# A minibinder against long-chain-fatty-acid–CoA ligase

The binder covers a patch of long-chain-fatty-acid–CoA ligase built from helical segments, loops and a little strand, where aromatic and basic side chains lie beside exposed backbone. All the structures and binding effects described here are computed, not measured.

Target sequence: MRLFGNRRYCRDGRKGRLKLVDRKKDLVVVSGFNVYPNEIEEFIAHHEKVMEVACIGVPDEKTGEALKVFVVRKDPSLTKEELTAFCRTGLTAYKVPKDIEFRDELPKSNVGKILRRELRQSAGK

Starting binder: GPMKPLDLTLKQLKRMRKYVPERYRKEFDPELEWMEENDPNGYADAGMVKFIKDKGLEHLIAKVQ

Predicted structure:
């Protein structure tokens, strides 16, 4: 099921956790398909070797936009090929990140929120 | 457990496209493009196998093998 326009549902997780919901402004359109970065982030975060992940859209001549992820690894042995294969176990092709960048840390606000805006700015260089 | 692999090449999958119901082709084409860009000489990966099984398209395999 696809959701357009408004905020995504706030899923009350077990043990009182709340999942972040993407805003319409964060929507990435890949070959005409709507992709919310949080879906990609949540899937990738399940990989045992991933500590943190952020997903953004970047311009792409073929697809309009493409997904790029920035990943902080729990285990430095994780490769881009291994992560891509993991994505293919549960994500359709247009939801698989085209670009994967490993980092030691992600930019965060004073309250610990990952700042996608800063990641987009660095990707534009 | 994991899905059982299917021994379908890119050439076979391209031939399968004309038998894929029209309602699924829009989603099938990105799967073909992904394989062409990432592993054109291999076999259908877990994602392609999942697509075929989730959409109930396994009966089309015999038409291209």
């Amino acid at each position: 099921m696809r959701l357009f326009g408004n905020r995504r549902y706030c899923r009350d997780g077990r043990k009182g956790r709340l999942k972040l919901v993407d805003r319409k402004k964060d929507l990435v359109v890949v070959s005409g398909f709507n992709v919310y970065p949080n879906e990609i982030e949540e899937f990738i975060a399940h990989h045992e070797k991933v500590m943190e992940v952020a997903c953004i859209g970047v311009p792409d001549e073929k697809t309009g936009e493409a997904l790029k992820v920035f990943v902080v690894r729990k285990d430095p042995s994780l490769t881009k090929e291994e992560l891509t294969a993991f994505c293919r176990t549960g994500l359709t092709a247009y939801k698989v990140p085209k670009d994967i960048e490993f980092r030691d840390e992600l930019p965060k606000s004073n309250v610990g929120k990952i700042l996608r805006r800063e990641l987009r700015q660095s990707a534009g260089k | 457990g994991p899905m059982k692999p299917l021994d379908l090449t890119l050439k076979q999958l391209k031939r399968m496209r004309k038998y894929v119901p029209e309602r699924y082709r829009k989603e099938f084409d990105p799967e073909l493009e992904w394989m062409e860009e990432n592993d054109p000489n291999g076999y259908a990966d877990a994602g392609m196998v999942k697509f075929i099984k989730d959409k109930g398209l396994e009966h089309l395999i015999a038409k291209v093998q």

The binder's second helix makes most of the contacts, reaching target Phe33, Lys62, Thr84, Arg88 and Ala93. The following loop and the start of its third helix also meet target Arg88. Each trial mutates the incumbent, the best design so far.

## The contact face of the second helix

Trial 1 mutates binder proline 30 to valine. Predicted binding improves, and the variant becomes the incumbent. The proline lay against target Phe33, whereas the valine rests on target Tyr94. Binder Glu27 now contacts both rings, and binder Lys26 hydrogen-bonds to the backbone of target Ser31. Valine restores the backbone amide hydrogen that proline lacks, which may help the helix settle.

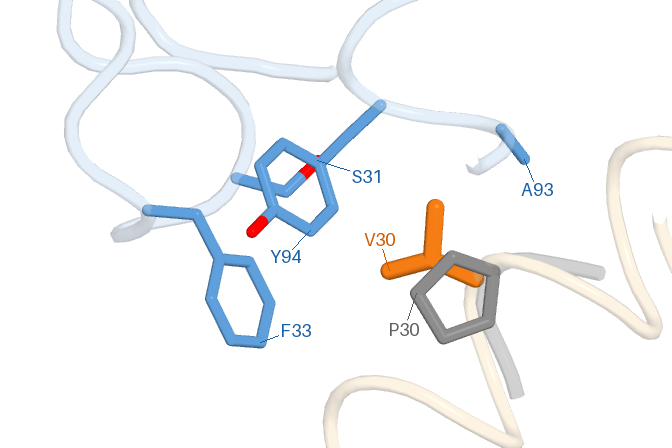
Proline 30 to valine near target Phe33 and Tyr94, with the old side chain gray, the new one orange and target residues blue. Here and below, any dashes link polar atoms that lie close in one sampled model; a bond that most other predictions lack is treated as absent in the text.

Trial 2 changes binder lysine 26 to glutamate and glutamate 37 to threonine. Probably, the pair leaves the binder holding the target far less tightly, and it is dropped. Lys26 met target Ser31 and Phe33, while Glu37 formed a salt bridge with target Lys62. The variant cannot be placed reliably, and either mutation could be responsible.

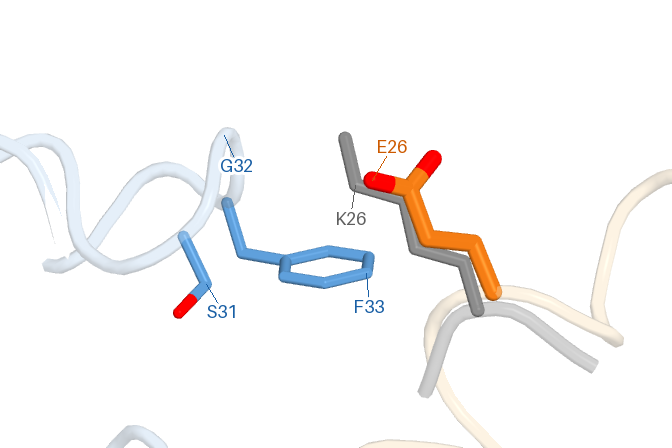
Lysine 26 to glutamate, with target Ser31, Gly32 and Phe33.

Trial 3, binder glutamate 33 to glycine, is likely detrimental to binding, so the incumbent stays. The glutamate lies along target Lys62 and pairs with its charge; glycine makes no lasting contact. The lost salt bridge is a plausible cause, though glycine's flexibility may also loosen the helix.

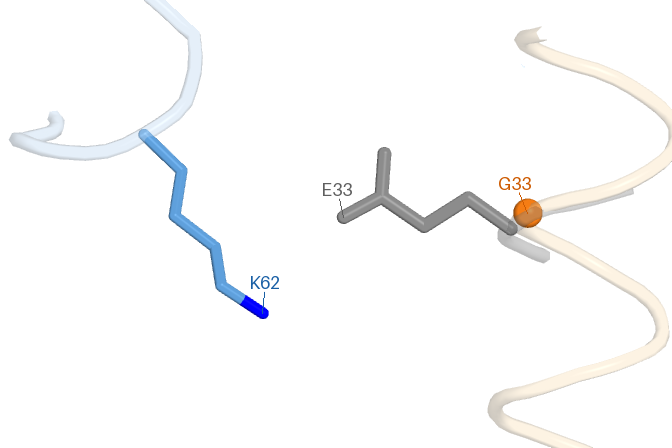
Glutamate 33 to glycine, with target Lys62.

Trial 4 takes binder glutamate 27 to tyrosine and glutamate 33 to methionine. The predicted outcome is a loss of engagement, and neither is kept. The tyrosine holds target Phe33 but not Tyr94, and the methionine lets go of target Lys62. Binder Glu31 trades packing against target Ala93 for a hydrogen bond to Thr92, and binder Lys26 loses its bond to target Ser31. The cost cannot be assigned to one mutation.

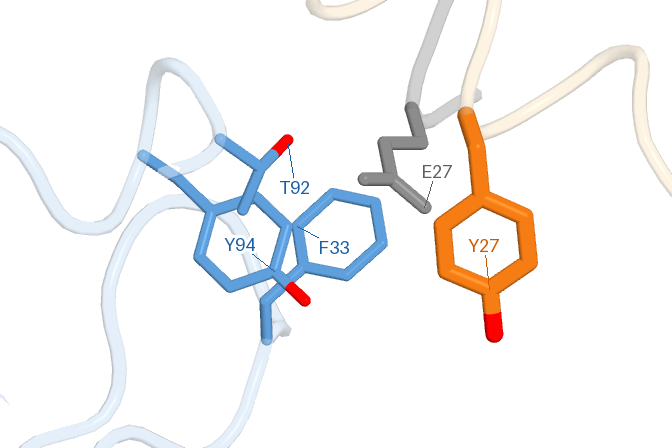
Glutamate 27 to tyrosine, with target Phe33, Thr92 and Tyr94.

## Around target Arg88, Thr92 and Lys62

Trial 5 changes binder glutamate 27 to proline and glutamate 31 to glutamine. Modelled binding is severely impaired, with no dependable pose, and the incumbent stands. Glu27 covered the target's aromatic rings, while Glu31 bridged to target Arg88 and bonded to the Ala93 backbone. Proline may distort the helix and glutamine removes a charge, but their effects are not separated here.

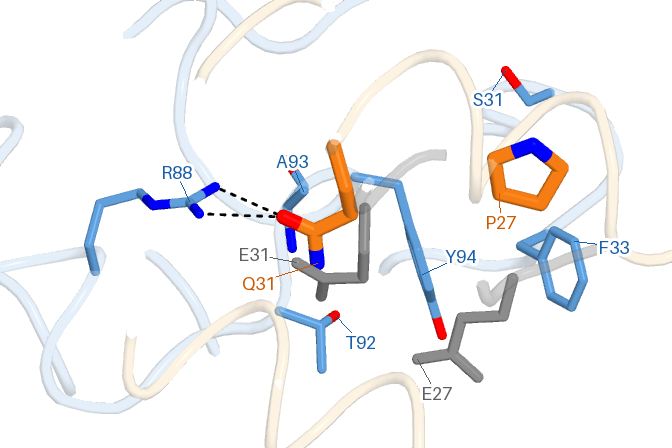
Glutamate 27 to proline and glutamate 31 to glutamine, with target Phe33, Arg88, Ala93 and Tyr94.

Trial 6 combines binder glutamate 33 to methionine with aspartate 45 to arginine, in the loop. The variant probably binds far more weakly and is discarded. The original acids paired with target Lys62 and Arg88, respectively. An arginine facing Arg88 could be repelled, though the new complex is too uncertain to show this.

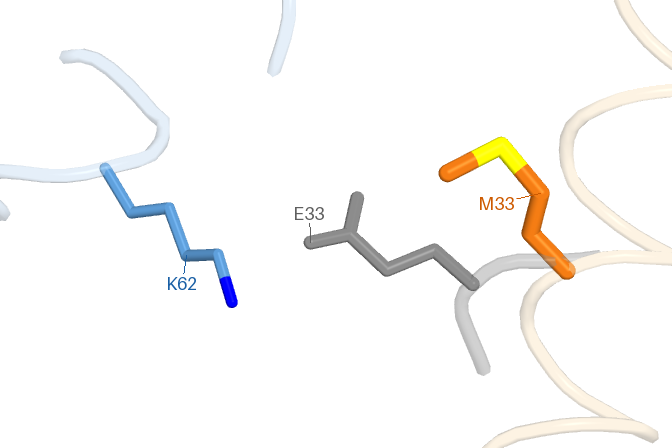
Glutamate 33 to methionine, with target Lys62.

Trial 7, binder glutamate 31 to aspartate, is likely harmful to binding relative to the incumbent, which remains. Aspartate preserves the salt bridge to target Arg88 and the bond to the Ala93 backbone, but no longer packs against Ala93. Binder Glu33 also loses its packing on target Lys62. Charge alone seems insufficient, and glutamate's extra methylene may give the better fit.

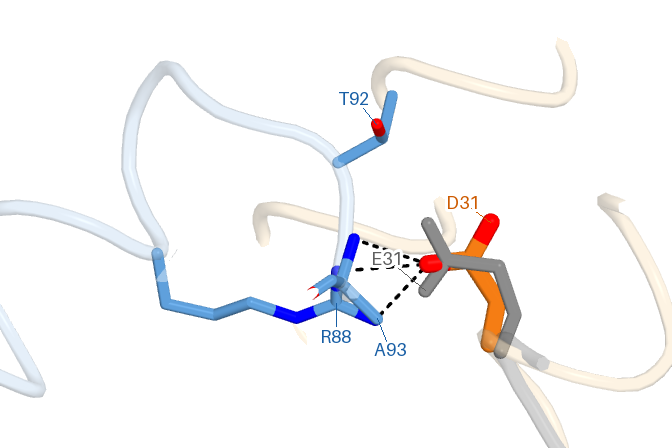
Glutamate 31 to aspartate, with target Arg88, Thr92 and Ala93.

Trial 8 mutates binder phenylalanine 28 to tyrosine, in the second helix, and alanine 46 to proline, in the third. The computed outcome is better engagement, and both join the incumbent. Neither ring at position 28 contacts the target steadily. The alanine grazed target Arg88, and the proline brushes Thr89 as well. Meanwhile, binder Glu27 and Glu31 gain hydrogen bonds to target Thr92, suggesting a reseating that either mutation might cause.

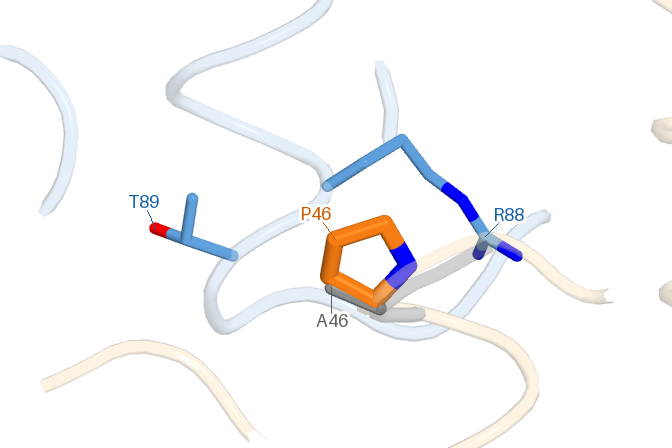
Alanine 46 to proline, with target Arg88 and Thr89.

Trial 9 changes binder glutamate 27 to aspartate. Predicted binding is greatly impaired, and the mutation is rejected. The glutamate lay across target Phe33 and Tyr94 while bonding to Thr92. No trustworthy pose emerges for aspartate, which may be too short to do both and is also less favorable in a helix.

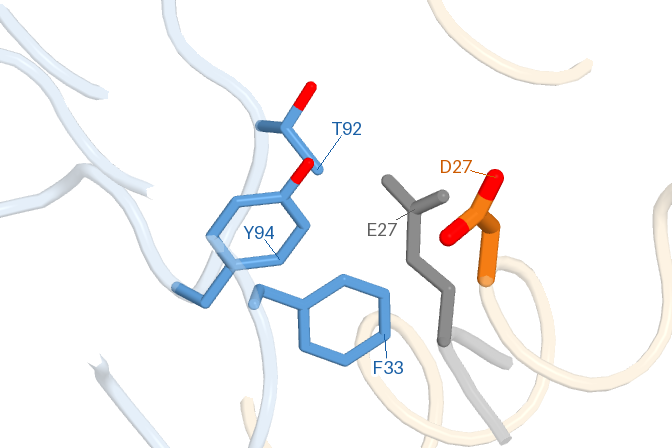
Glutamate 27 to aspartate, with target Phe33, Thr92 and Tyr94.

Trial 10, binder glutamate 31 to methionine, probably leaves a much weaker binder, and the glutamate stays. The variant has no well-defined placement. Methionine offers length, but presumably cannot replace the carboxylate's salt bridge to target Arg88 or its hydrogen bonds to Thr92 and the Ala93 backbone.

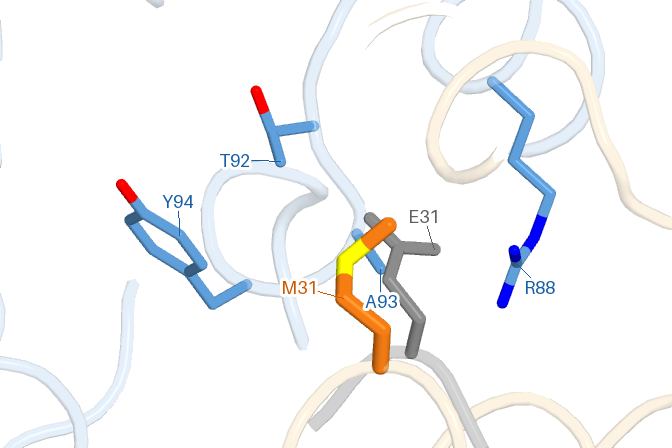
Glutamate 31 to methionine, with target Arg88, Thr92, Ala93 and Tyr94.

Trial 11, binder aspartate 45 to asparagine, is likely unfavorable for binding and is not retained. The salt bridge to target Arg88 becomes a hydrogen bond, and binder Glu27 and Glu31 lose their bonds to target Thr92. Since the side chains are nearly the same shape, charge appears to be what matters.

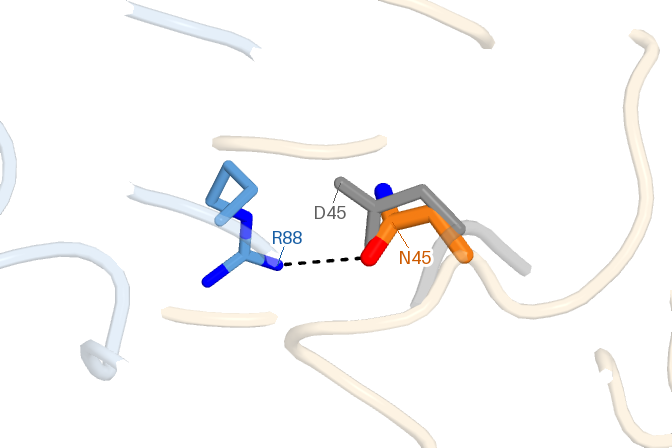
Aspartate 45 to asparagine, with target Arg88.

Trial 12 takes binder glutamate 33 to phenylalanine. The expected outcome is a large loss of engagement, so the incumbent holds. The new pose is unreliable, but phenylalanine, like glycine and methionine before it, cannot form the salt bridge to target Lys62. Its bulk may add a further penalty.

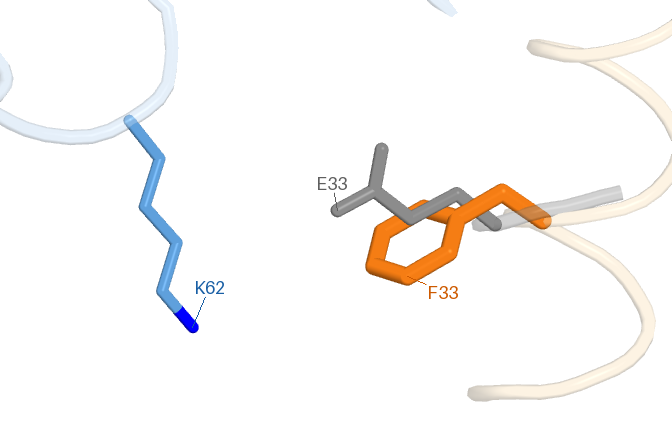
Glutamate 33 to phenylalanine, with target Lys62.

## The surroundings of the contact face

Trial 13 mutates binder aspartate 39 to leucine, in the loop after the second helix. Modelled binding improves, making this the incumbent. Neither side chain has a persistent target contact, but binder Trp34 now reaches target Val96 and regains the contact with Thr84 it had at the start. Any benefit seems indirect, perhaps through the loop's conformation.

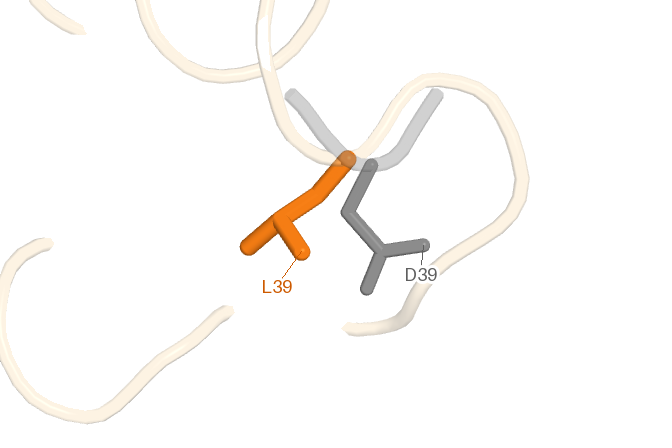
Aspartate 39 to leucine, with no target residue near enough to draw.

Trial 14, binder glutamate 36 to aspartate, probably leaves binding about as tight as before, and the incumbent is kept. This second-helix position makes no steady target contact with either acid, which may be why it tolerates shortening.

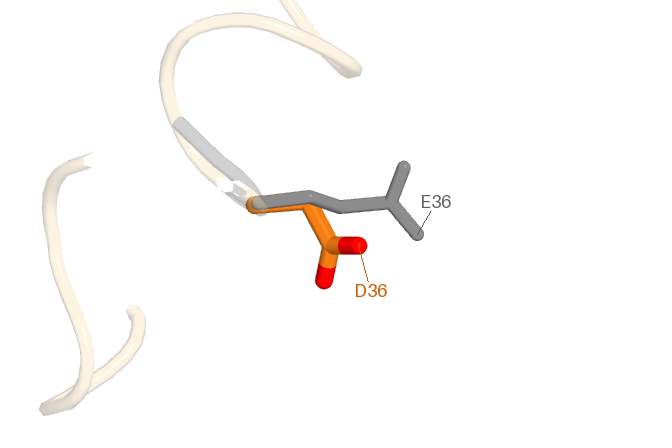
Glutamate 36 to aspartate, with no target residue in range.

Trial 15, binder leucine 6 to glutamate, is likely neutral for binding and is not carried forward. This loop position engages the target neither before nor after. Binder Trp34 loses target Thr84 and Val96 at no evident cost, so those contacts are a doubtful explanation for the gain in trial 13.

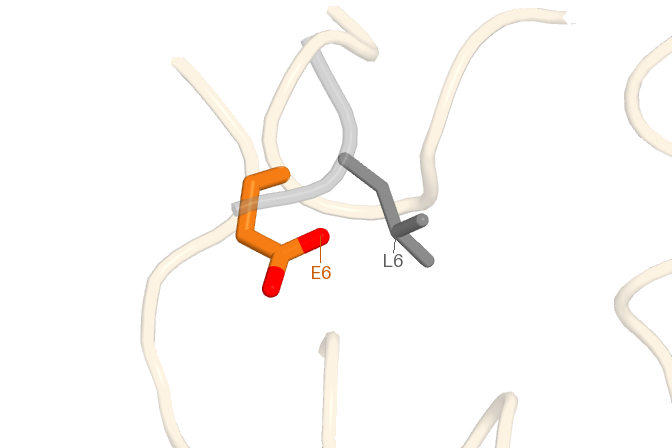
Leucine 6 to glutamate, with no target residue close enough to show.

Trial 16 changes binder asparagine 41 to glutamate, also in a loop. The predicted outcome is a steep loss of engagement, and the asparagine stays. Neither residue touches the target consistently, and only the contact between binder Trp34 and target Thr84 disappears. The contacts do not explain this result.

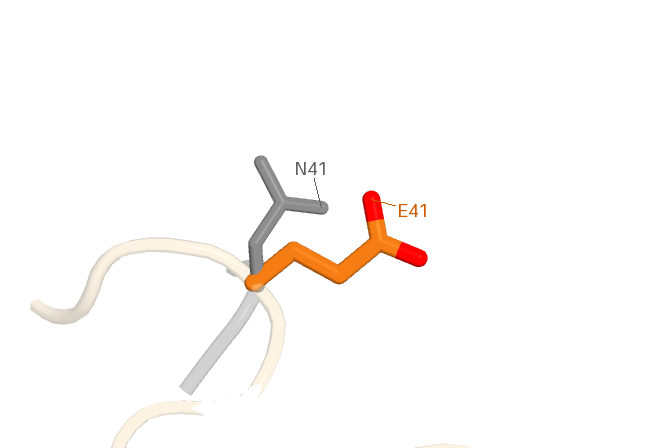
Asparagine 41 to glutamate, with no target residue within drawing distance.

## The whole interface

The best design comes from trial 13 and carries proline 30 to valine, phenylalanine 28 to tyrosine, alanine 46 to proline and aspartate 39 to leucine. It is predicted to bind far better than the starting design, with a confidently modelled interface.

Final binder: GPMKPLDLTLKQLKRMRKYVPERYRKEYDVELEWMEENLPNGYADPGMVKFIKDKGLEHLIAKVQ

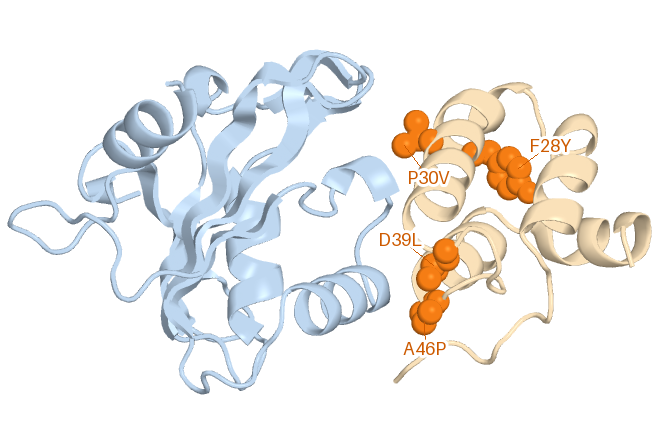
The final complex, with the target pale blue, the binder pale orange and side chains that differ from the start as orange spheres.

The predictions favor a helix presenting long acidic side chains: binder Glu27 across target Phe33, Tyr94 and Thr92, binder Glu31 at target Arg88, Thr92 and Ala93, and binder Glu33 at target Lys62. They also prefer valine to proline at binder position 30, against target Tyr94, and a charged aspartate at binder position 45, facing target Arg88.

Binder Lys26 on target Phe33 and binder Glu37 at target Lys62 look worth keeping, though they are tested only together. Binder Trp34 supplies broad packing, binder Gly47 bonds backbone to backbone with target Arg88, and binder Lys50 rests on target Gly90, but none of these is varied. Around the contact face, the predictions favor binder Leu39, Asn41 and the pairing of Tyr28 with Pro46. They disfavor shortening binder Glu27 or Glu31, placing glutamate at position 41, and removing the negative charges that meet target Lys62 and Arg88.